# Redesigning a small binder for a putative gamma-glutamylcyclotransferase

The target is a putative gamma-glutamylcyclotransferase from Eubacteriales.

Target sequence: MIKIFVYGTLMRGGCYHKQFLAGHKFLGKGVISDYALYDLGSYPGIVPEEGEQVKGEVYGIDWRTMHKIDDLEDKGSLYSRKRVKVMLEDGKFTRAYIYVWNGPVSPENKVDFDRQPWREKDS

Starting binder: QFSLEDYRRVVKFFEEHPEGKEQFIDFVNSVPGLSSDKIMSYAISIMEWGLDELAEEEEEEEQ

Co-folded model of the target and the binder:
């Protein structure tokens, strides 16, 4: 079983959650350190940024599902897949994959920790 | 592109760790039509995840 940390459209209530993560084990809410969250419009991205934090959710998945998510995230082009340590709500740490944004960010689009988790906007 | 060393590391890992080899075989059987480069990329990812788990277990046992 591999673990993934999600912070955007794959989270519970997100538009891709049911398609990719339904039926997989929810392992808990968590926080990663030294990444900052940016609102990119229809979806978010995270980039390395010392001192910043990102709220998200951890799921247990298999490599078939990872392949499907790699395709969704356009791995190697739009996002890079990384392994990080996640602090769970009970204070325990676990390792999980994350998707790190490869594109530009604007400082005005940073989502401070107290405004997280990221939410999809309705029209 | 992957080096000869990359292939040797993956083969050695799968010989030493049957659980990782089973994950790789299950993956390849479940996702038809992957290029050889993508297949190798996932073999490396399975190895790397497995090595991280083993290192964590050894550190816990040594404490």

Every structure and binding outcome here comes from computed predictions, not measurements.

## The binder's third helix

The first mutant changes lysine 38 to methionine, tyrosine 42 to phenylalanine and glutamate 56 to isoleucine, all in the binder's third helix. Predicted binding is much weaker than for its parent, the starting design, and no reliable complex emerges. In the parent, Lys38 only grazes the target's Asp71, but Tyr42 hydrogen-bonds to the target's His67 and Asp70, and Glu56 forms a salt bridge with its Arg95. Phenylalanine lacks the hydroxyl and isoleucine the charge, so either loss could matter.

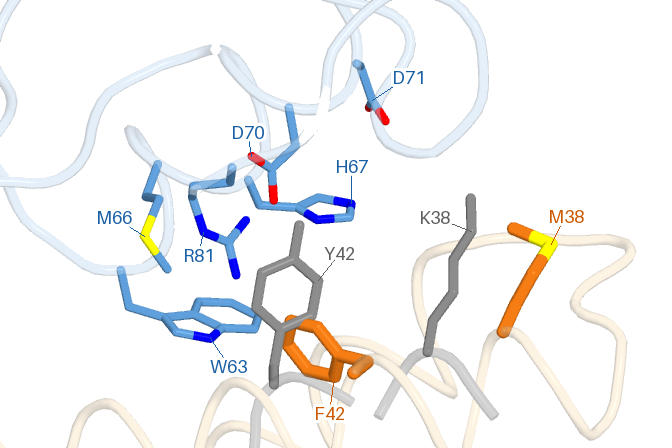
Tyrosine 42 to phenylalanine and lysine 38 to methionine near the target's His67, Asp70 and Asp71, with old side chains gray, new ones orange and target residues blue. Each close-up shows one of several predicted models, with close polar atoms joined by dashes; some don't hold up in repeat predictions, and the text doesn't count them.

Changing serine 45 to aspartate, in the same helix, is predicted to be beneficial. Serine rests against the target's Trp63; aspartate keeps that contact and adds a salt bridge to the target's Arg81. The new charge pair probably explains the gain, which comes even though the binder's Gln23 loses its hydrogen bond to Trp63. This mutant becomes the parent.

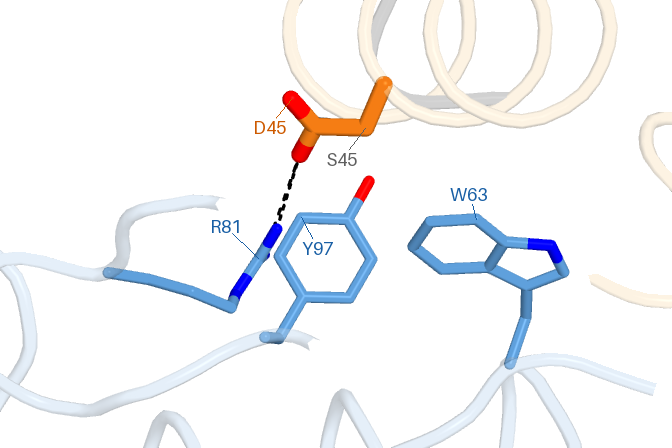
Serine 45 to aspartate, with the target's Trp63, Arg81 and Tyr97.

Next come tyrosine 42 to histidine, aspartate 45 to glutamate and glutamate 59 to leucine. The mutant is predicted to bind far more weakly, with no dependable placement on the target. Glu59 has no lasting contact to lose, which casts suspicion on the other changes. Histidine may be too short to reach the target's Asp70, while the longer glutamate may sit poorly against its Arg81.

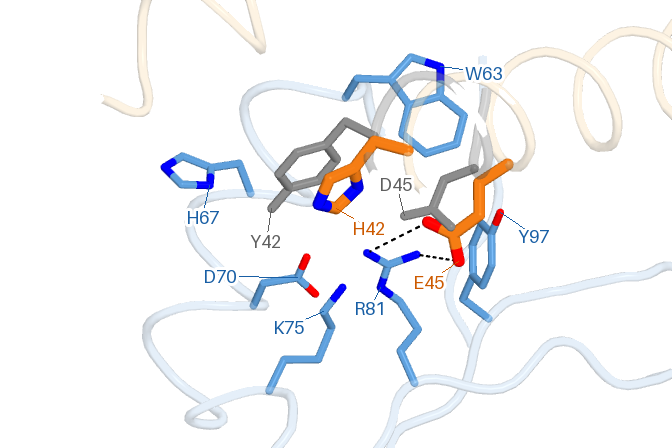
Tyrosine 42 to histidine and aspartate 45 to glutamate, with the target's Trp63, His67, Asp70 and Arg81.

## Facing the target's strands

With phenylalanine 2 to histidine, tryptophan 49 to glutamate and aspartate 52 to leucine, predicted binding is stronger. Position 2, in a loop, stays clear of the target. In the third helix, Trp49 hydrogen-bonds to the backbone of the target's Met1 and spreads over its Ile2, Lys3, Trp63, Arg95, Ala96 and Tyr97. Glutamate covers less, still touching Ile2, Trp63 and Tyr97, but gains a salt bridge to Arg95 and a hydrogen bond to Tyr97.

Leu52 gives up aspartate's salt bridge to the target's Arg83 while staying against Arg83 and Arg95, whose carbon stems can accommodate a nonpolar neighbor. Moving the negative charge from 52 to 49 may suit this patch, though the changes cannot be credited separately. All three carry forward into the new parent.

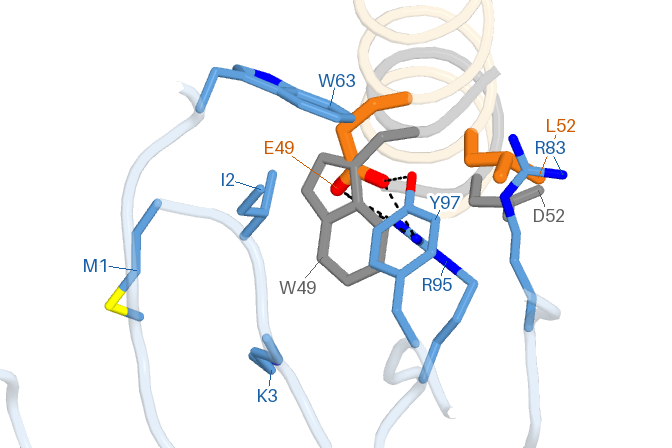
Tryptophan 49 to glutamate and aspartate 52 to leucine, with the target's Ile2, Trp63, Arg83, Arg95 and Tyr97.

Phenylalanine 27 to tyrosine, glutamate 49 to leucine and leucine 52 to phenylalanine are together predicted to be strongly deleterious. The binding geometry becomes uncertain. Phe27, in the binder's second helix, lies against the target's Trp63, Arg64 and His67, where an extra hydroxyl may not fit. Leu49 cannot make glutamate's polar contacts, and Phe52 adds bulk beside the target's arginines.

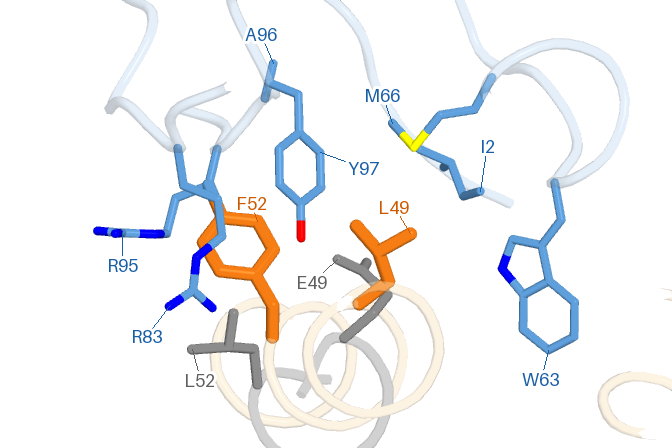
Glutamate 49 to leucine and leucine 52 to phenylalanine, with the target's Arg83, Arg95 and Tyr97.

A mutant combining aspartate 45 to tryptophan, isoleucine 46 to glutamate and glutamate 53 to isoleucine is far inferior by the score, and has no trustworthy pose. Trp45 cannot pair with the target's Arg81, and Glu46 puts a charge where isoleucine meets the ring of the target's Trp63. Both look costlier than replacing Glu53, which only brushes the target's Met1 and Arg95.

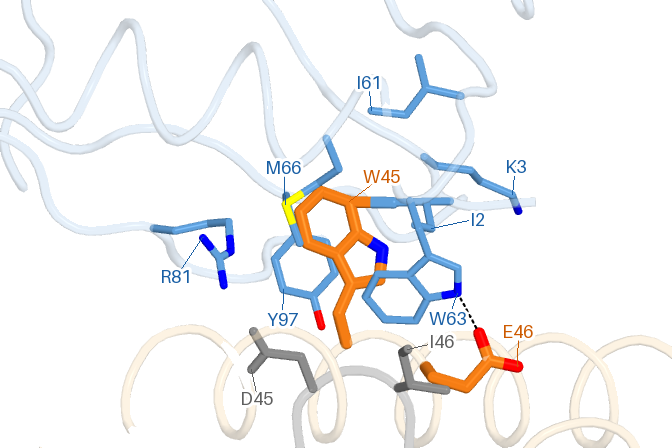
Aspartate 45 to tryptophan and isoleucine 46 to glutamate, with the target's Trp63 and Arg81.

Changing phenylalanine 27 to leucine, glutamate 49 to tyrosine and glutamate 53 to lysine is predicted to be very harmful. Leu27 keeps phenylalanine's partners. Tyr49 hydrogen-bonds to the backbone of the target's Met1 but loses the salt bridge to Arg95 and the hydrogen bond to Tyr97, while Lys53 brings a positive charge close to the target's Arg83.

The effects spread. The binder's Tyr42 loses its bond to the target's Asp70, and the binder's Asp45 now lies near that like charge. Glu48 and Leu52 both lose contact with the target's Arg83. New salt bridges, from Lys38 to the target's Asp71 and from Glu56 to its Arg83, apparently cannot compensate.

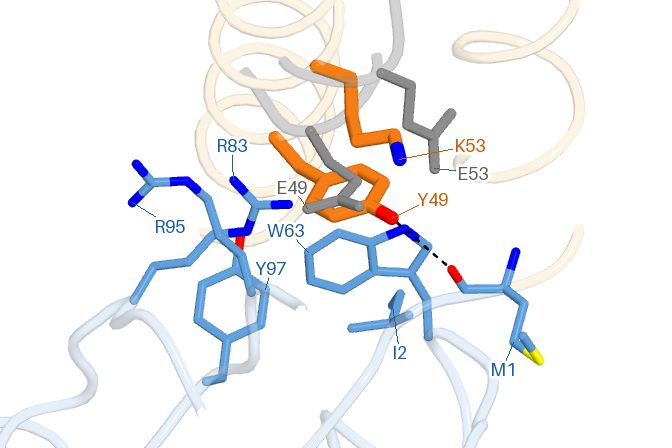
Glutamate 49 to tyrosine and glutamate 53 to lysine, with the target's Met1, Arg83, Arg95 and Tyr97.

Predicted binding is much weaker with glutamine 23 to arginine, aspartate 45 to phenylalanine and leucine 52 to arginine, and the model finds no convincing arrangement. Gln23, in the second helix, normally touches the target's Trp63. Phe45 removes the charge partner of the target's Arg81, and Arg52 would face its Arg83 and Arg95, so repulsion is a plausible contributor.

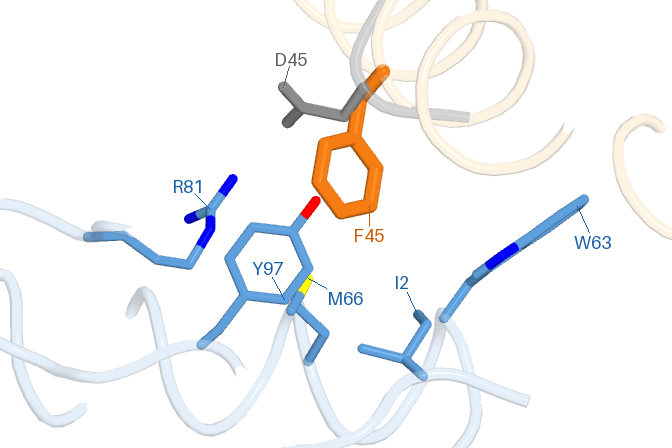
Aspartate 45 to phenylalanine, with the target's Trp63, Arg81 and Tyr97.

## Along and around the third helix

On its own, glutamate 62 to asparagine is predicted to be neutral. Neither side chain holds a contact with the target from this end of the helix, and the parent stays.

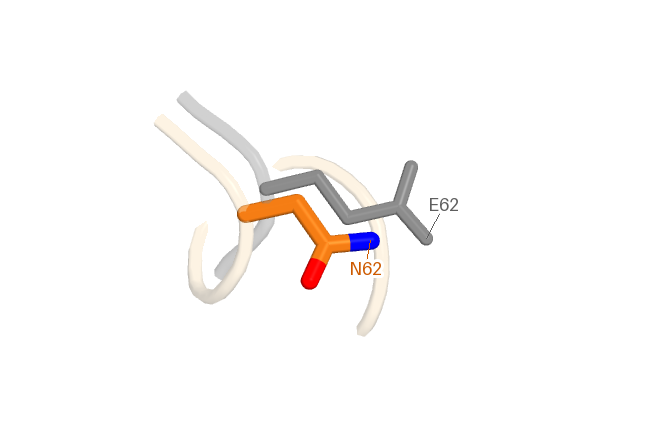
Glutamate 62 to asparagine, with no target residue close enough to draw.

Lysine 21 to alanine, isoleucine 39 to leucine and leucine 52 to isoleucine leave predicted binding about the same. Positions 21 and 39, in the second and third helices, lie off the interface. Ile52 meets the target's Arg83 and Arg95 as leucine does, suggesting that either shape serves. The binder's Val31 and Leu34 gain contacts with the target's Arg64 and His67, respectively, to no clear benefit. The changes are not kept.

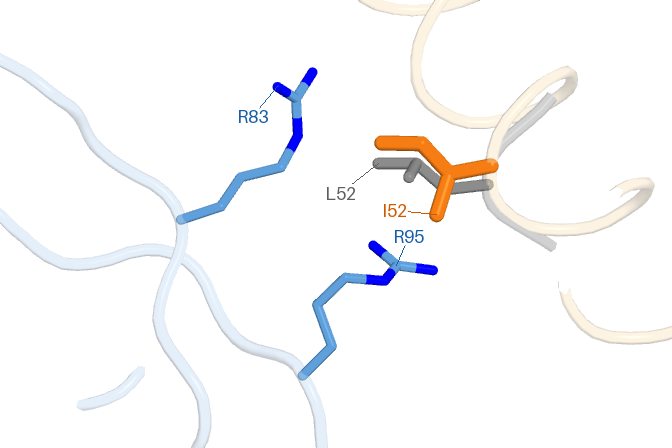
Leucine 52 to isoleucine, with the target's Arg83 and Arg95.

The mutant with tyrosine 42 to leucine, glutamate 49 to phenylalanine and leucine 52 to glutamine is predicted to bind much more weakly. Its position on the target is unresolved. Leu42 cannot hydrogen-bond to the target's His67 or Asp70, nor Phe49 to its Arg95 or Tyr97, so polar anchors probably fail on both the helical and strand sides.

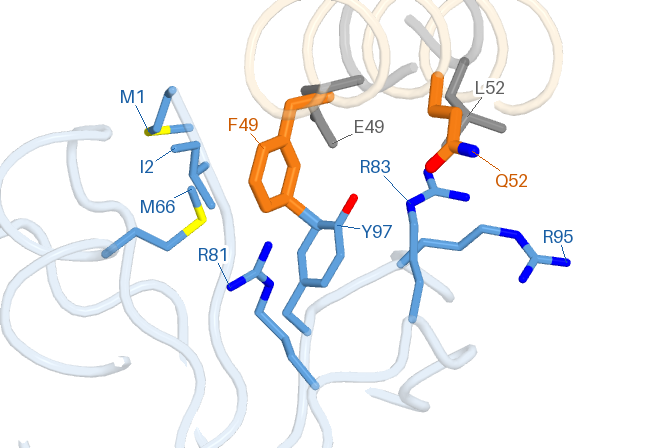
Glutamate 49 to phenylalanine and leucine 52 to glutamine, with the target's Arg83, Arg95 and Tyr97.

Serine 36 to aspartate is predicted to be harmless, and the parent is retained. Unlike Asp45, this added charge near the start of the third helix finds no target partner.

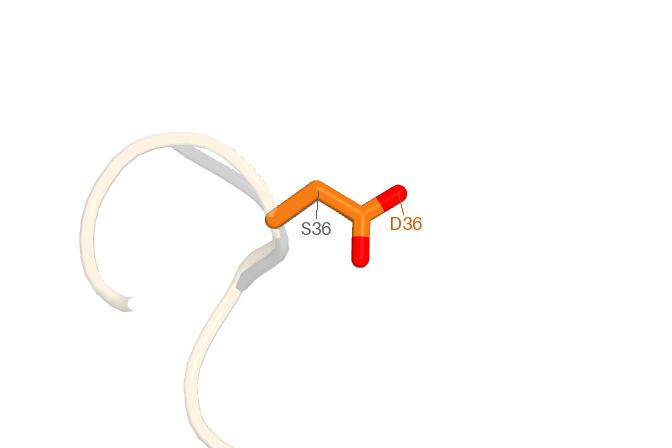
Serine 36 to aspartate, with no target residue near enough to show.

## The connecting loop and second helix

Valine 31 to threonine, leucine 34 to asparagine and tyrosine 42 to histidine make predicted binding far weaker, leaving no credible complex. In the parent's loop, Val31 leans on the target's His67 and Leu34 just skims it. Making both polar while shortening Tyr42 alters much of what surrounds that histidine, and the blame cannot be divided.

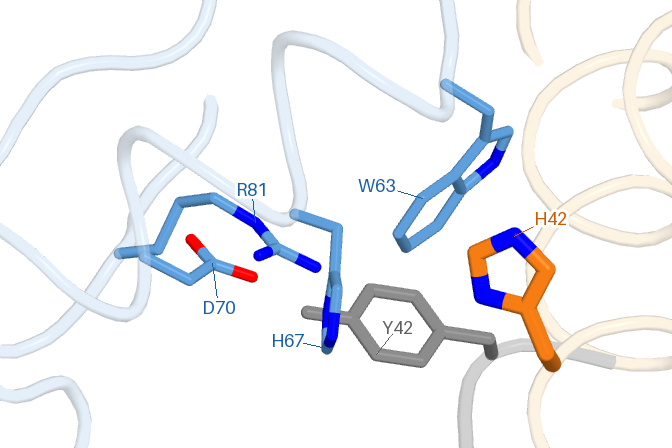
Tyrosine 42 to histidine, with the target's Trp63, His67 and Asp70.

Leucine 34 to valine, leucine 52 to phenylalanine and glutamate 56 to isoleucine give a mutant that is far inferior by the score, with an uncertain pose. Leu34 has little contact to lose. The likelier causes are the lost salt bridge from Glu56 to the target's Arg95 and the larger ring at 52.

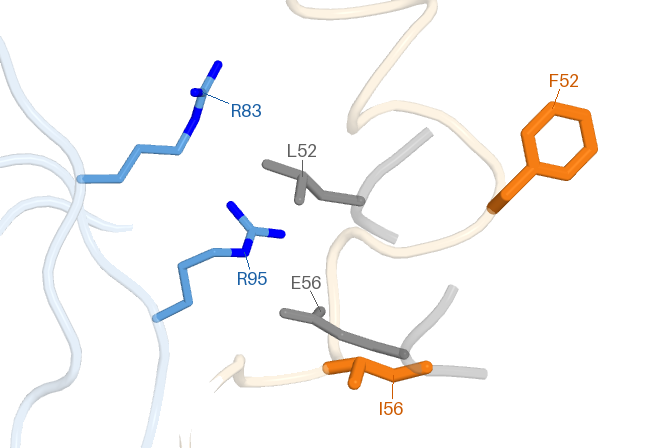
Leucine 52 to phenylalanine and glutamate 56 to isoleucine, overlaid on the parent's pose beside the target's Arg83 and Arg95.

Together, glutamine 23 to glutamate, leucine 54 to valine and glutamate 59 to alanine are predicted to be neutral. Glu23 keeps touching the target's Trp63 and adds a hydrogen bond to it, while positions 54 and 59 in the third helix have no steady partners. The extra bond brings no evident gain, and the parent stands.

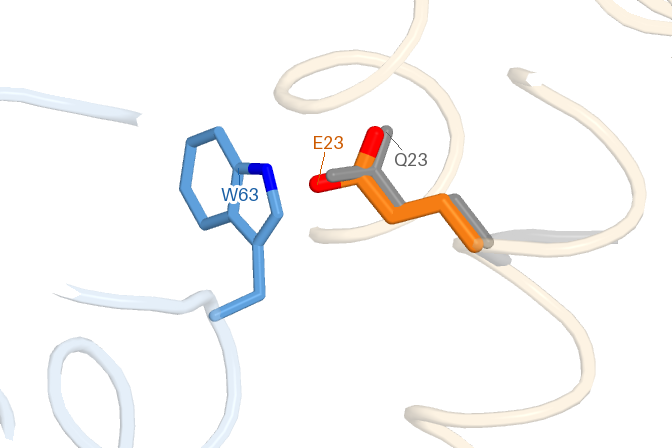
Glutamine 23 to glutamate, with the target's Trp63.

Phenylalanine 27 to asparagine, isoleucine 46 to threonine and leucine 52 to methionine are predicted to be highly deleterious, and no reliable pose remains. Phe27 and Ile46 both cover the target's Trp63, which smaller polar residues would probably leave exposed. The effect of Met52 beside the target's arginines cannot be separated out.

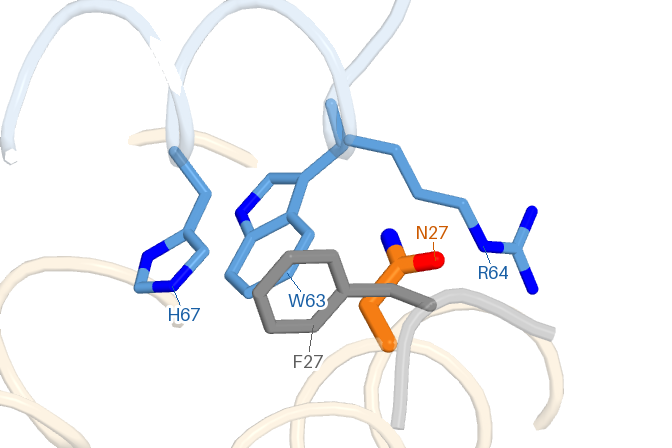
Phenylalanine 27 to asparagine, with the target's Trp63, Arg64 and His67.

## The whole interface

The best design carries phenylalanine 2 to histidine, serine 45 to aspartate, tryptophan 49 to glutamate and aspartate 52 to leucine. It is predicted to bind far more tightly than the starting design, with a confidently modelled interface.

Final binder: QHSLEDYRRVVKFFEEHPEGKEQFIDFVNSVPGLSSDKIMSYAIDIMEEGLLELAEEEEEEEQ

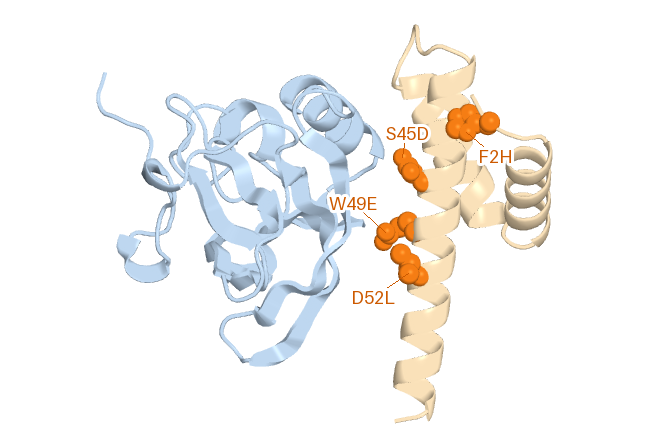
The final complex, with the target pale blue, the binder pale orange and side chains that differ from the start as orange spheres.

On the target's helical side, the predictions favor nonpolar cover from the binder's Phe27 and Ile46 over Trp63, with Val31 against His67 and Tyr42 hydrogen-bonding to His67 and Asp70. On the strand side, they favor well-placed acids: the binder's Asp45 for Arg81, Glu48 for Arg83, and Glu49 and Glu56 for Arg95, with leucine or isoleucine at 52. Only Asp45 has its predicted benefit isolated by a single change.

The predictions argue against replacing Tyr42 or Phe27, making position 46 polar, removing the acids at 45, 49 or 56, or putting an aromatic ring at 52 or positive charge at 52 or 53. These warnings all come from combined changes, so each is tentative.